Designing a Minibinder for the UPF0178 Protein EBR21_02705

The most distinctive residue of this site is a tryptophan on a loop, with arginines close by. It belongs to the bacterial UPF0178 protein EBR21_02705, the target here, and the binder is a minibinder of 63 residues. All structures and outcomes below are computed from modelled interfaces; none is measured by experiment.

Target sequence: MRIWLDADGCPNDVRDCVFKASLRTQVPVVLVADRWVRLPAHPHLQMIVVNQGFNAADDYIADNATPDDLVVTDDIPLAHRCVTKNVSTVSRRGVEFDSGNIGERLATRDLMEGLRGAGMVTGGPASYGVLDKKKFAETFDRVLTRLLLKARKKAES

Starting binder sequence: NNNVPLPKGNAFGVSILEETDDSMTLRVVLNGKEKVIKVSRKEFDKLTTAQKVLDLVKKAFAQ

A model of the two together, with the target as the first chain:
Amino acid sequence: MRIWLDADGCPNDVRDCVFKASLRTQVPVVLVADRWVRLPAHPHLQMIVVNQGFNAADDYIADNATPDDLVVTDDIPLAHRCVTKNVSTVSRRGVEFDSGNIGERLATRDLMEGLRGAGMVTGGPASYGVLDKKKFAETFDRVLTRLLLKARKKAES
Amino acid sequence: NNNVPLPKGNAFGVSILEETDDSMTLRVVLNGKEKVIKVSRKEFDKLTTAQKVLDLVKKAFAQ
């Protein structure tokens, strides 16, 4: 069981939360990037630097994540691919993606992207704040605990 | 077997296992192989791009 984290645009509060949880639980963290990002010394953290290319990091995560794993991402197409593979997937703002909500989110993202391209909407998502950190921590811990319990039961079989 | 994937192809992996005032102990992964190396902190601090890090990793496996 692993935690997958896309490095691009990841808030420091999200990384800190994930790294602290990894130290506490000894769950490995795989940080996937298309560029070098400075790492702390951490016994369970690995950065994987992927070759350049459109979506190379997303493809790596989607291809290697398993149903025993947890993916943290705000990239809706990646989240859709992970949910389709029955991989637990959480946004950086504390939304758990599932088959019931991911289709609508993908459609909304495609619509908003089209509107921005036409100049009809400006700006991006709201700034990352204290409430976002709290929601992320709560959702991330709940999903991680669920996966840890599942992994413990599997090991006991 | 270390609970993290071993990347293949053009991907490579790096973990910082230990950091002291003058050295870094790294686990590096390339072409499905892994190795533990030690580099000076001064040398490590010069690694500012993915290509520079890849060059270090390739050099480690050429030994």

The tryptophan is the target's Trp36. In the starting model, the binder's Val14, Phe44 and Val53 rest against it, while the binder's Asp45 forms a salt bridge with the target's Arg38. Beside this loop region, the binder's first strand pairs through its backbone with the target strand holding Met47 and Val49. The binder's N-terminal loop covers Arg2, Val30 and Gln46. The starting design is the first reference, and each trial is compared with the reference of the moment.

Trial 1. Problem: Binder residue Ala11, at the start of the first strand, touches the target's Val50. Glu19, further along that strand, only grazes Ala41. What does Ala11→Trp/Glu19→Phe do?

Solution: The double mutant ranks far lower than the reference, which stays unchanged. The model no longer places the binder reliably, so no new contacts can be read. Two large aromatic side chains may be too bulky here, but the pair cannot show which one matters.

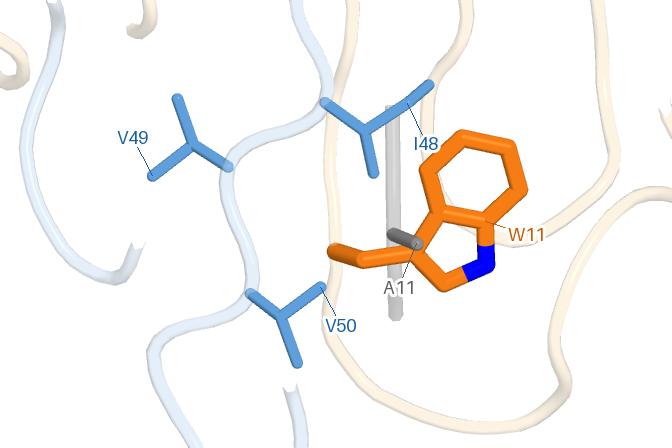
Ala11→Trp beside the target's Ile48, Val49 and Val50, with the old side chain gray, the new one orange and the target's residues blue. Only one of the repeated predictions is pictured each time, with dashes for its possible hydrogen bonds; a bond that most other predictions lack is treated as absent in the text.

Trial 2. Problem: In the N-terminal loop, Val4 lies against the target's Gln46. Its neighbor Pro5 touches Arg2 and Val30, and its backbone hydrogen-bonds to Gln46. How does Val4→Pro/Pro5→Val compare?

Solution: It strongly outperforms the reference in silico and becomes the new reference. Val5 now contacts Arg2, Trp4, Ile48 and Tyr60 and keeps the backbone hydrogen bond, while Pro4 has only slight contact with Arg2 and Gln46. The wider nonpolar contact of Val5 probably helps, though the two mutations are not separated.

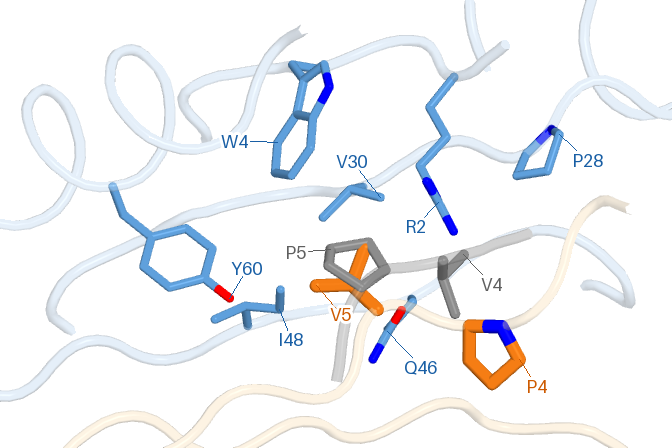
Val4→Pro/Pro5→Val, with the target's Arg2, Trp4, Val30, Gln46, Ile48 and Tyr60 among the residues drawn.

Trial 3. Problem: Val53, on the binder's second helix, sits against the target's Trp36. What follows from Val53→Tyr, which offers an aromatic ring to an aromatic residue?

Solution: Binding is predicted to diminish greatly, and the reference stands. Tyr53 reaches both Trp36 and Met47, but Val14 and Phe44 lose their contacts with Trp36, and Ile16 loses its backbone pairing with His42. The larger side chain probably gains its own contacts at its neighbors' expense.

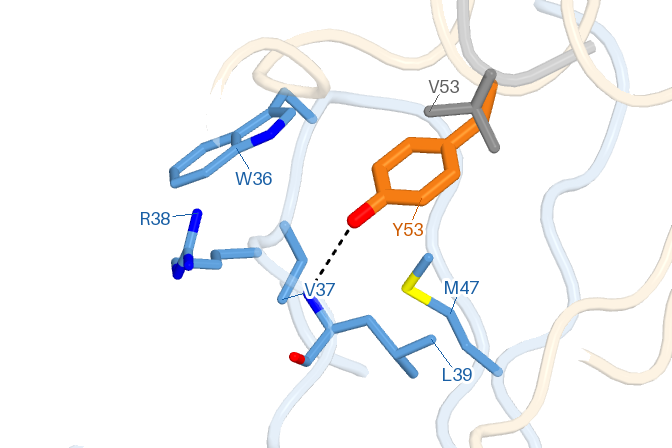
Val53→Tyr near the target's Trp36, Val37, Arg38, Leu39 and Met47.

Trial 4. Problem: Ala11 touches the target's Val50. Next to it, Phe12 covers Val49 and pairs with it backbone to backbone. Can Ala11→Phe/Phe12→Leu move the aromatic ring one place along the strand?

Solution: No: the double mutant ranks far below the reference, which is kept. The binder's placement becomes unreliable, leaving no contacts to interpret. Extra bulk at 11 and a lost ring at 12 are both possible causes, and this trial cannot divide the blame.

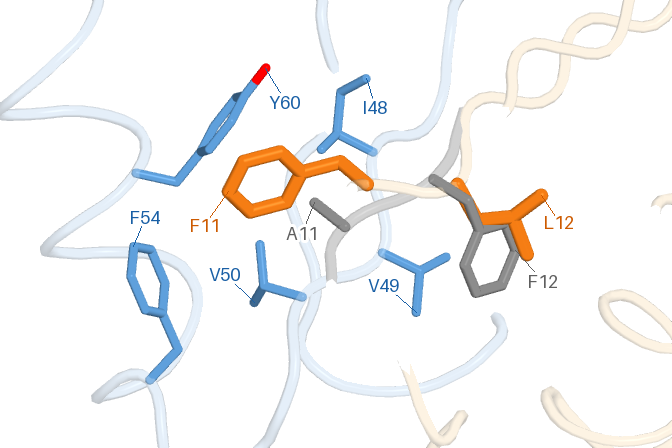
Ala11→Phe/Phe12→Leu near the target's Ile48, Val49, Val50, Phe54 and Tyr60.

Trial 5. Problem: The side chain of Ser15, on the first strand, hydrogen-bonds to the backbone of the target's Leu45. What does Ser15→Thr, which adds one methyl group, change?

Solution: The mutation is predicted to boost binding, and the design carrying it is the new reference. Thr15 keeps the hydrogen bond and also touches Pro43 and Leu45. The likely gain is a little nonpolar contact at no polar cost.

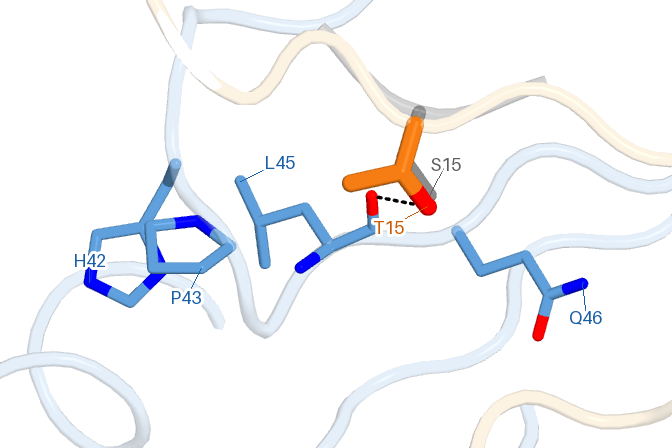
Ser15→Thr near the target's His42, Pro43, Leu45 and Gln46.

Trial 6. Problem: Ala11 still rests on the target's Val50. Does the polar Ala11→Asn alter the ranking?

Solution: Hardly: it scores level with the reference, which is retained. Asn11 keeps the Val50 contact, and its side chain adds a hydrogen bond to the backbone of Asn51. That bond may be offset by the cost of stripping water from a polar group.

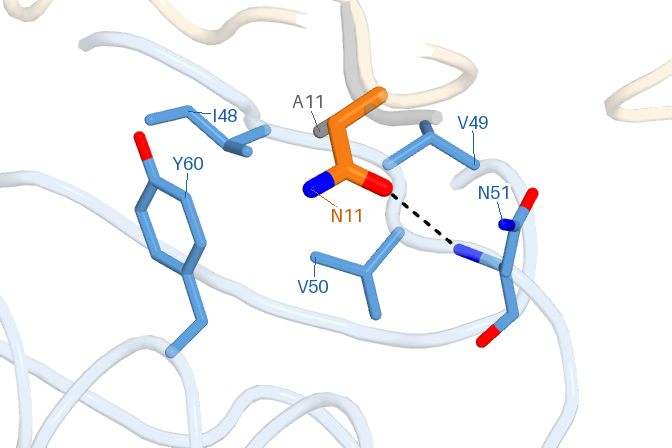
Ala11→Asn near the target's Ile48, Val49, Val50, Asn51 and Tyr60.

Trial 7. Problem: Arg41, on the binder's first helix, lies close to the target's Arg38, two positive charges side by side. Does Arg41→Trp, which removes one of them, help?

Solution: It underperforms in silico, so the reference does not change. Trp41 lies against Arg38, and Leu47 gains a backbone hydrogen bond to Trp36, but the binder's Glu19 loses its salt bridge with Arg38. That lost charge pairing may outweigh the relief of repulsion.

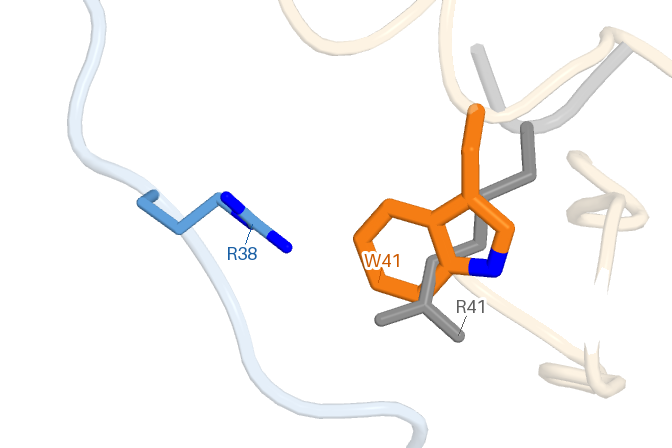
Arg41→Trp beside the target's Arg38.

Trial 8. Problem: Lys38, on the binder's third strand, has no lasting contact with the target. What does Lys38→Thr do?

Solution: The ranking is essentially unchanged, and the reference is kept. Thr38 has no lasting contact either, which fits a position that plays little direct part in the interface.

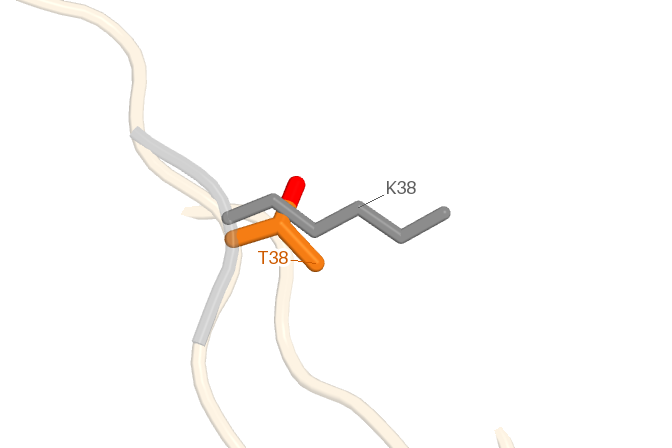
Lys38→Thr, with no target residue close enough to be drawn.

Trial 9. Problem: Ala50, on the second helix, touches the target's Arg35. Would the larger nonpolar side chain of Ala50→Leu improve the fit?

Solution: The mutant falls far below the reference, which remains in place. Yet Leu50 touches both Arg35 and Val49, and Leu47 gains a backbone hydrogen bond to Trp36. The contacts do not explain the loss; crowding from the added bulk is only a possibility.

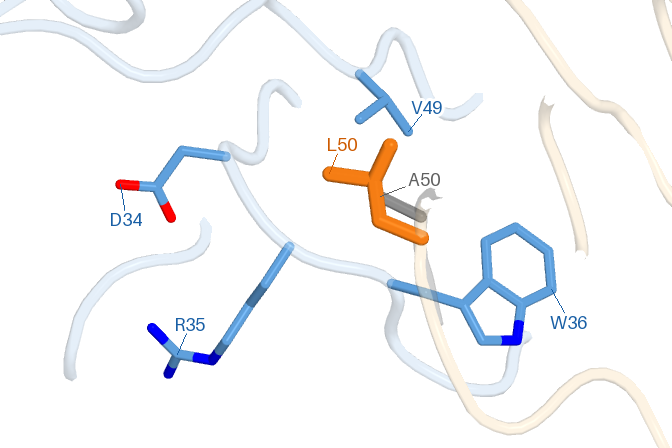
Ala50→Leu near the target's Asp34, Arg35, Trp36 and Val49.

Trial 10. Problem: Asn10, in the loop before the first strand, touches the target's Asn51 and pairs with it through the backbone. Thr15 touches Pro43 and Leu45, and its side chain hydrogen-bonds to the Leu45 backbone. What does Asn10→Tyr/Thr15→Trp do?

Solution: A large drop in binding is predicted, and the reference survives. The model gives no dependable placement of the binder. Both new side chains are much larger, and Trp15 also lacks threonine's hydroxyl, but the separate effects remain unknown.

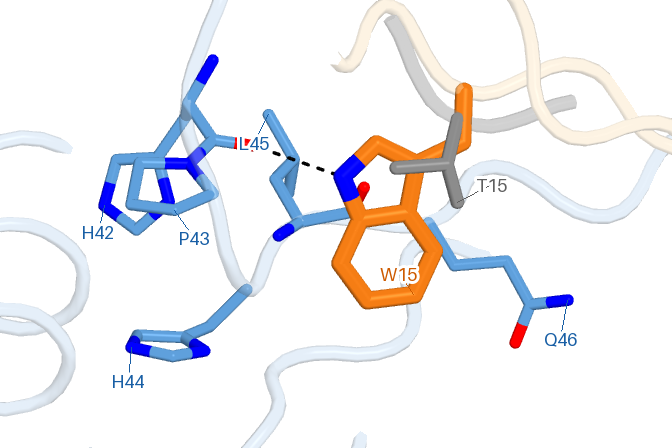
Thr15→Trp near the target's His42, Pro43, His44, Leu45 and Gln46.

Trial 11. Problem: Glu18, on the first strand, makes only marginal contact with the target's Ala41. Does exchanging charge for a nonpolar side chain in Glu18→Val matter?

Solution: The two designs rank about equally, so the reference carries on. Val18 makes the same marginal contact with Ala41, consistent with a position that asks little of its side chain.

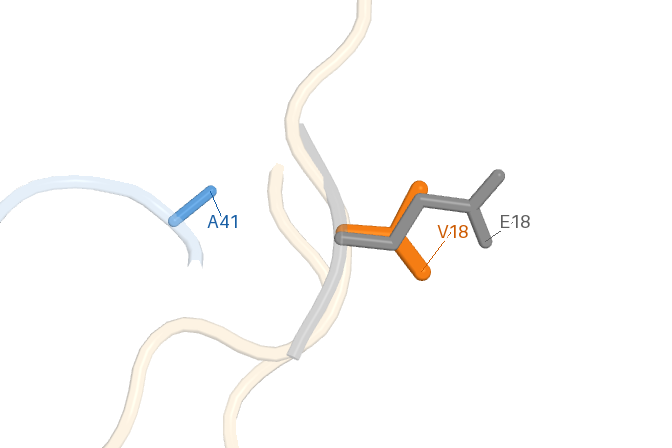
Glu18→Val near the target's Ala41.

Trial 12. Problem: Phe12 covers the target's Val49 and pairs with its backbone, while Asp45, on the first helix, forms a salt bridge with Arg38. What happens with Phe12→Tyr/Asp45→Glu?

Solution: No real difference from the reference is predicted, and the reference stays. Tyr12 preserves both contacts with Val49, and Glu45 preserves the salt bridge. The aromatic ring and the negative charge are both retained, which may be why the pair is tolerated.

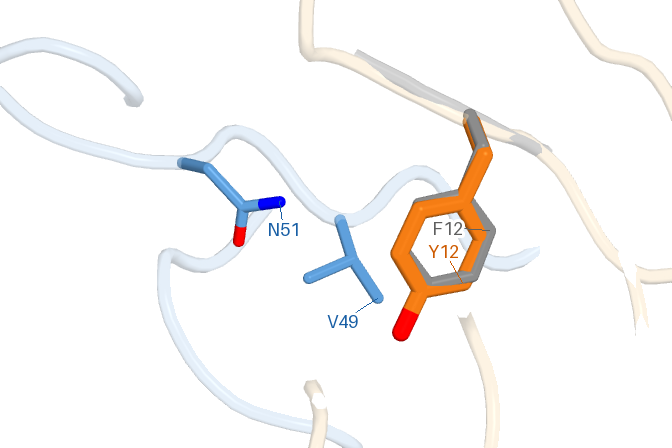
Phe12→Tyr near the target's Val49 and Asn51.

Trial 13. Problem: The same two residues change again, now as Phe12→Leu/Asp45→Ser. Phe12 still covers Val49, and Asp45 still bridges to Arg38. How does this pair rank?

Solution: Far lower than the reference, which is not replaced. Leu12 keeps only the backbone pairing with Val49, and Ser45 has no lasting contact. Contacts from Asn10, Ala11 and Leu17 also disappear. Loss of the ring and loss of the charge are both plausible causes, but they are not separated.

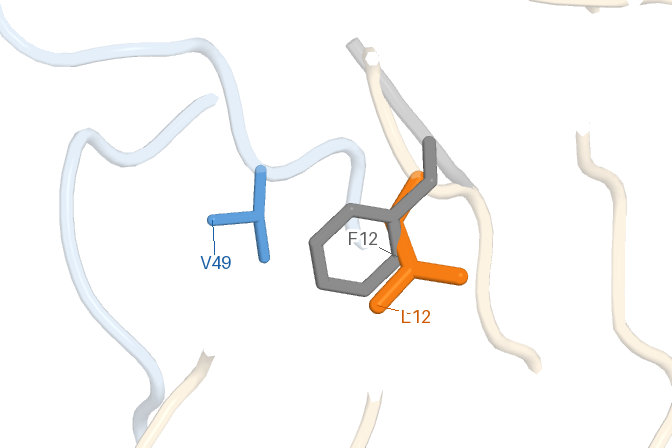
Phe12→Leu beside the target's Val49.

Trial 14. Problem: Asn1, at the binder's N-terminus, lightly touches the target's Met1, Arg2 and Pro28, and Ala11 rests on Val50. What is the effect of Asn1→Arg/Ala11→Leu?

Solution: The pair ranks lower, and the reference holds. Arg1 has no lasting contact, while Leu11 touches both Val50 and Tyr60. An added positive charge near Arg2 may be unfavorable, but Leu11 could equally be at fault.

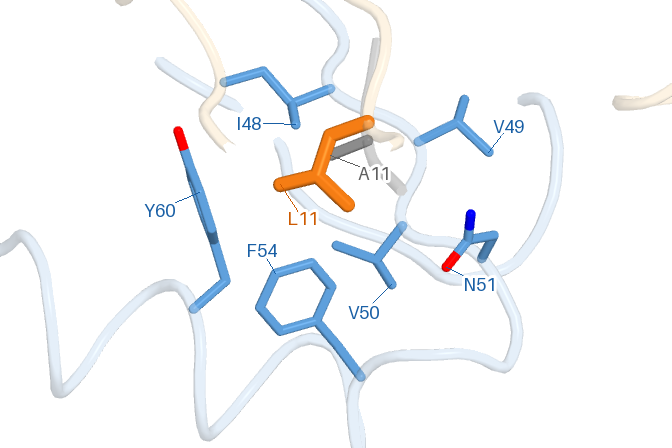
Ala11→Leu near the target's Ile48, Val49, Val50, Asn51, Phe54 and Tyr60.

Trial 15. Problem: Val5 touches the target's Arg2, Trp4, Val30, Ile48 and Tyr60, and its backbone hydrogen-bonds to Gln46. Phe44, on the first helix, covers Trp36 and Arg38. What does Val5→Ile/Phe44→Glu do?

Solution: Binding is predicted to weaken greatly, leaving the reference as it was. Ile5 keeps most contacts but loses Tyr60. Glu44 forms a salt bridge with Arg38, yet contact with Trp36 is gone, as is Asp45's own bridge to Arg38. The new charge pairing may simply replace an old one while the aromatic contact is lost.

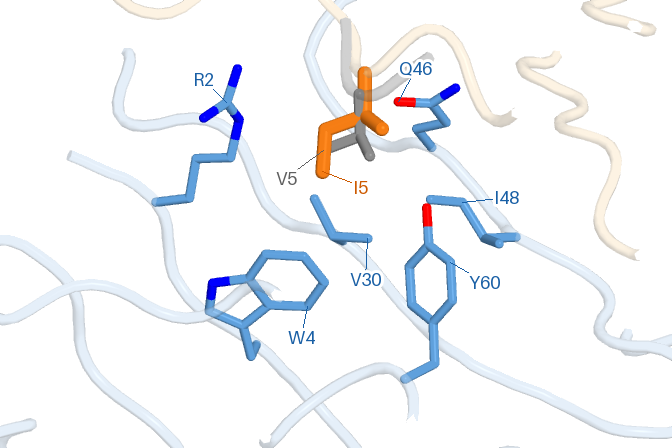
Val5→Ile near the target's Arg2, Trp4, Val30, Gln46, Ile48 and Tyr60.

Trial 16. Problem: Asn10 touches the target's Asn51 and pairs with its backbone. What does the nonpolar Asn10→Ile do on its own?

Solution: It ranks below the reference, which is kept. Ile10 has only weak contact with Val50 and Asn51, and the backbone pairing is lost. Nearby, Asn3 loses its backbone hydrogen bond to Arg2, and Val5 loses contact with Arg2 and Trp4. A nonpolar side chain appears to suit this polar spot poorly.

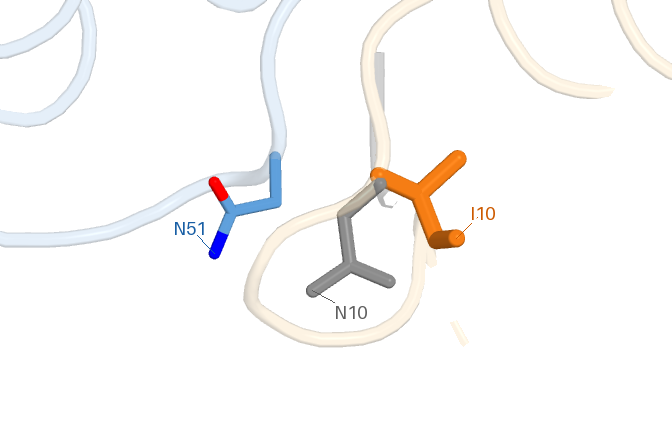
Asn10→Ile beside the target's Asn51.

Trial 17. Problem: Phe44 covers the target's Trp36 and Arg38. Can Phe44→Leu, nonpolar but without a ring, do the same work?

Solution: It cannot, by this prediction: the mutant ranks far lower, and the reference is unchanged. Leu44 makes no lasting contact, and Asp45 loses its salt bridge with Arg38. The smaller, non-aromatic side chain probably cannot replace the ring against Trp36.

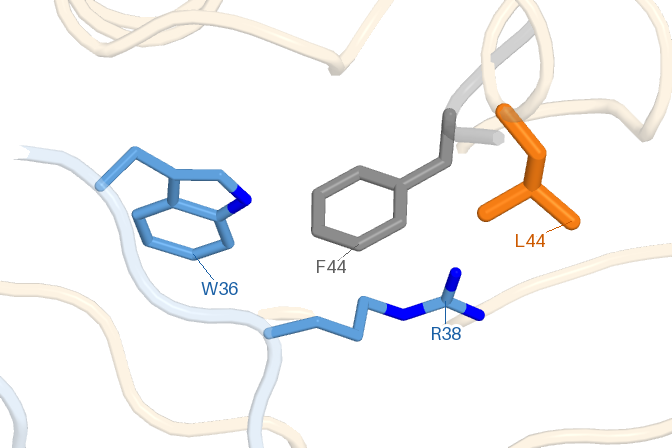
Phe44→Leu near the target's Trp36 and Arg38.

The overall best is therefore the reference established in trial 5, which carries Val4→Pro/Pro5→Val and Ser15→Thr. It is predicted to bind far better than the starting design.

Final binder sequence: NNNPVLPKGNAFGVTILEETDDSMTLRVVLNGKEKVIKVSRKEFDKLTTAQKVLDLVKKAFAQ

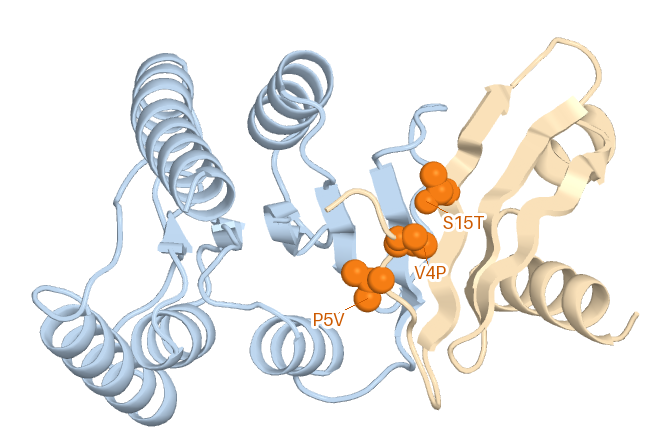
The whole final complex, target pale blue and binder pale orange, with the side chains that differ from the start as orange spheres.

What does this target want from a binder? Around Trp36 and Arg38, the predictions favor phenylalanine at binder position 44, since leucine alone is costly, and an acid at 45, where aspartate and glutamate both keep the salt bridge. They favor valine at 53 and alanine at 50; the larger side chains tried there rank far lower even where they add contacts. Replacing Arg41 with tryptophan is also unfavorable.

Along the paired strands, position 12 suits an aromatic side chain. Leucine there appears only in losing pairs, so its own cost is uncertain. Position 11 accepts alanine or asparagine, while larger nonpolar residues fare badly only in combinations. Threonine suits 15, joining a hydrogen bond to small nonpolar contacts, and asparagine suits 10 better than isoleucine. In the N-terminal loop, proline at 4 with valine at 5 is favored as a pair. Positions 18 and 38 tolerate the changes tried. Above all, the predictions advise against adding bulk or trading away the Trp36 and Arg38 contacts for new ones elsewhere.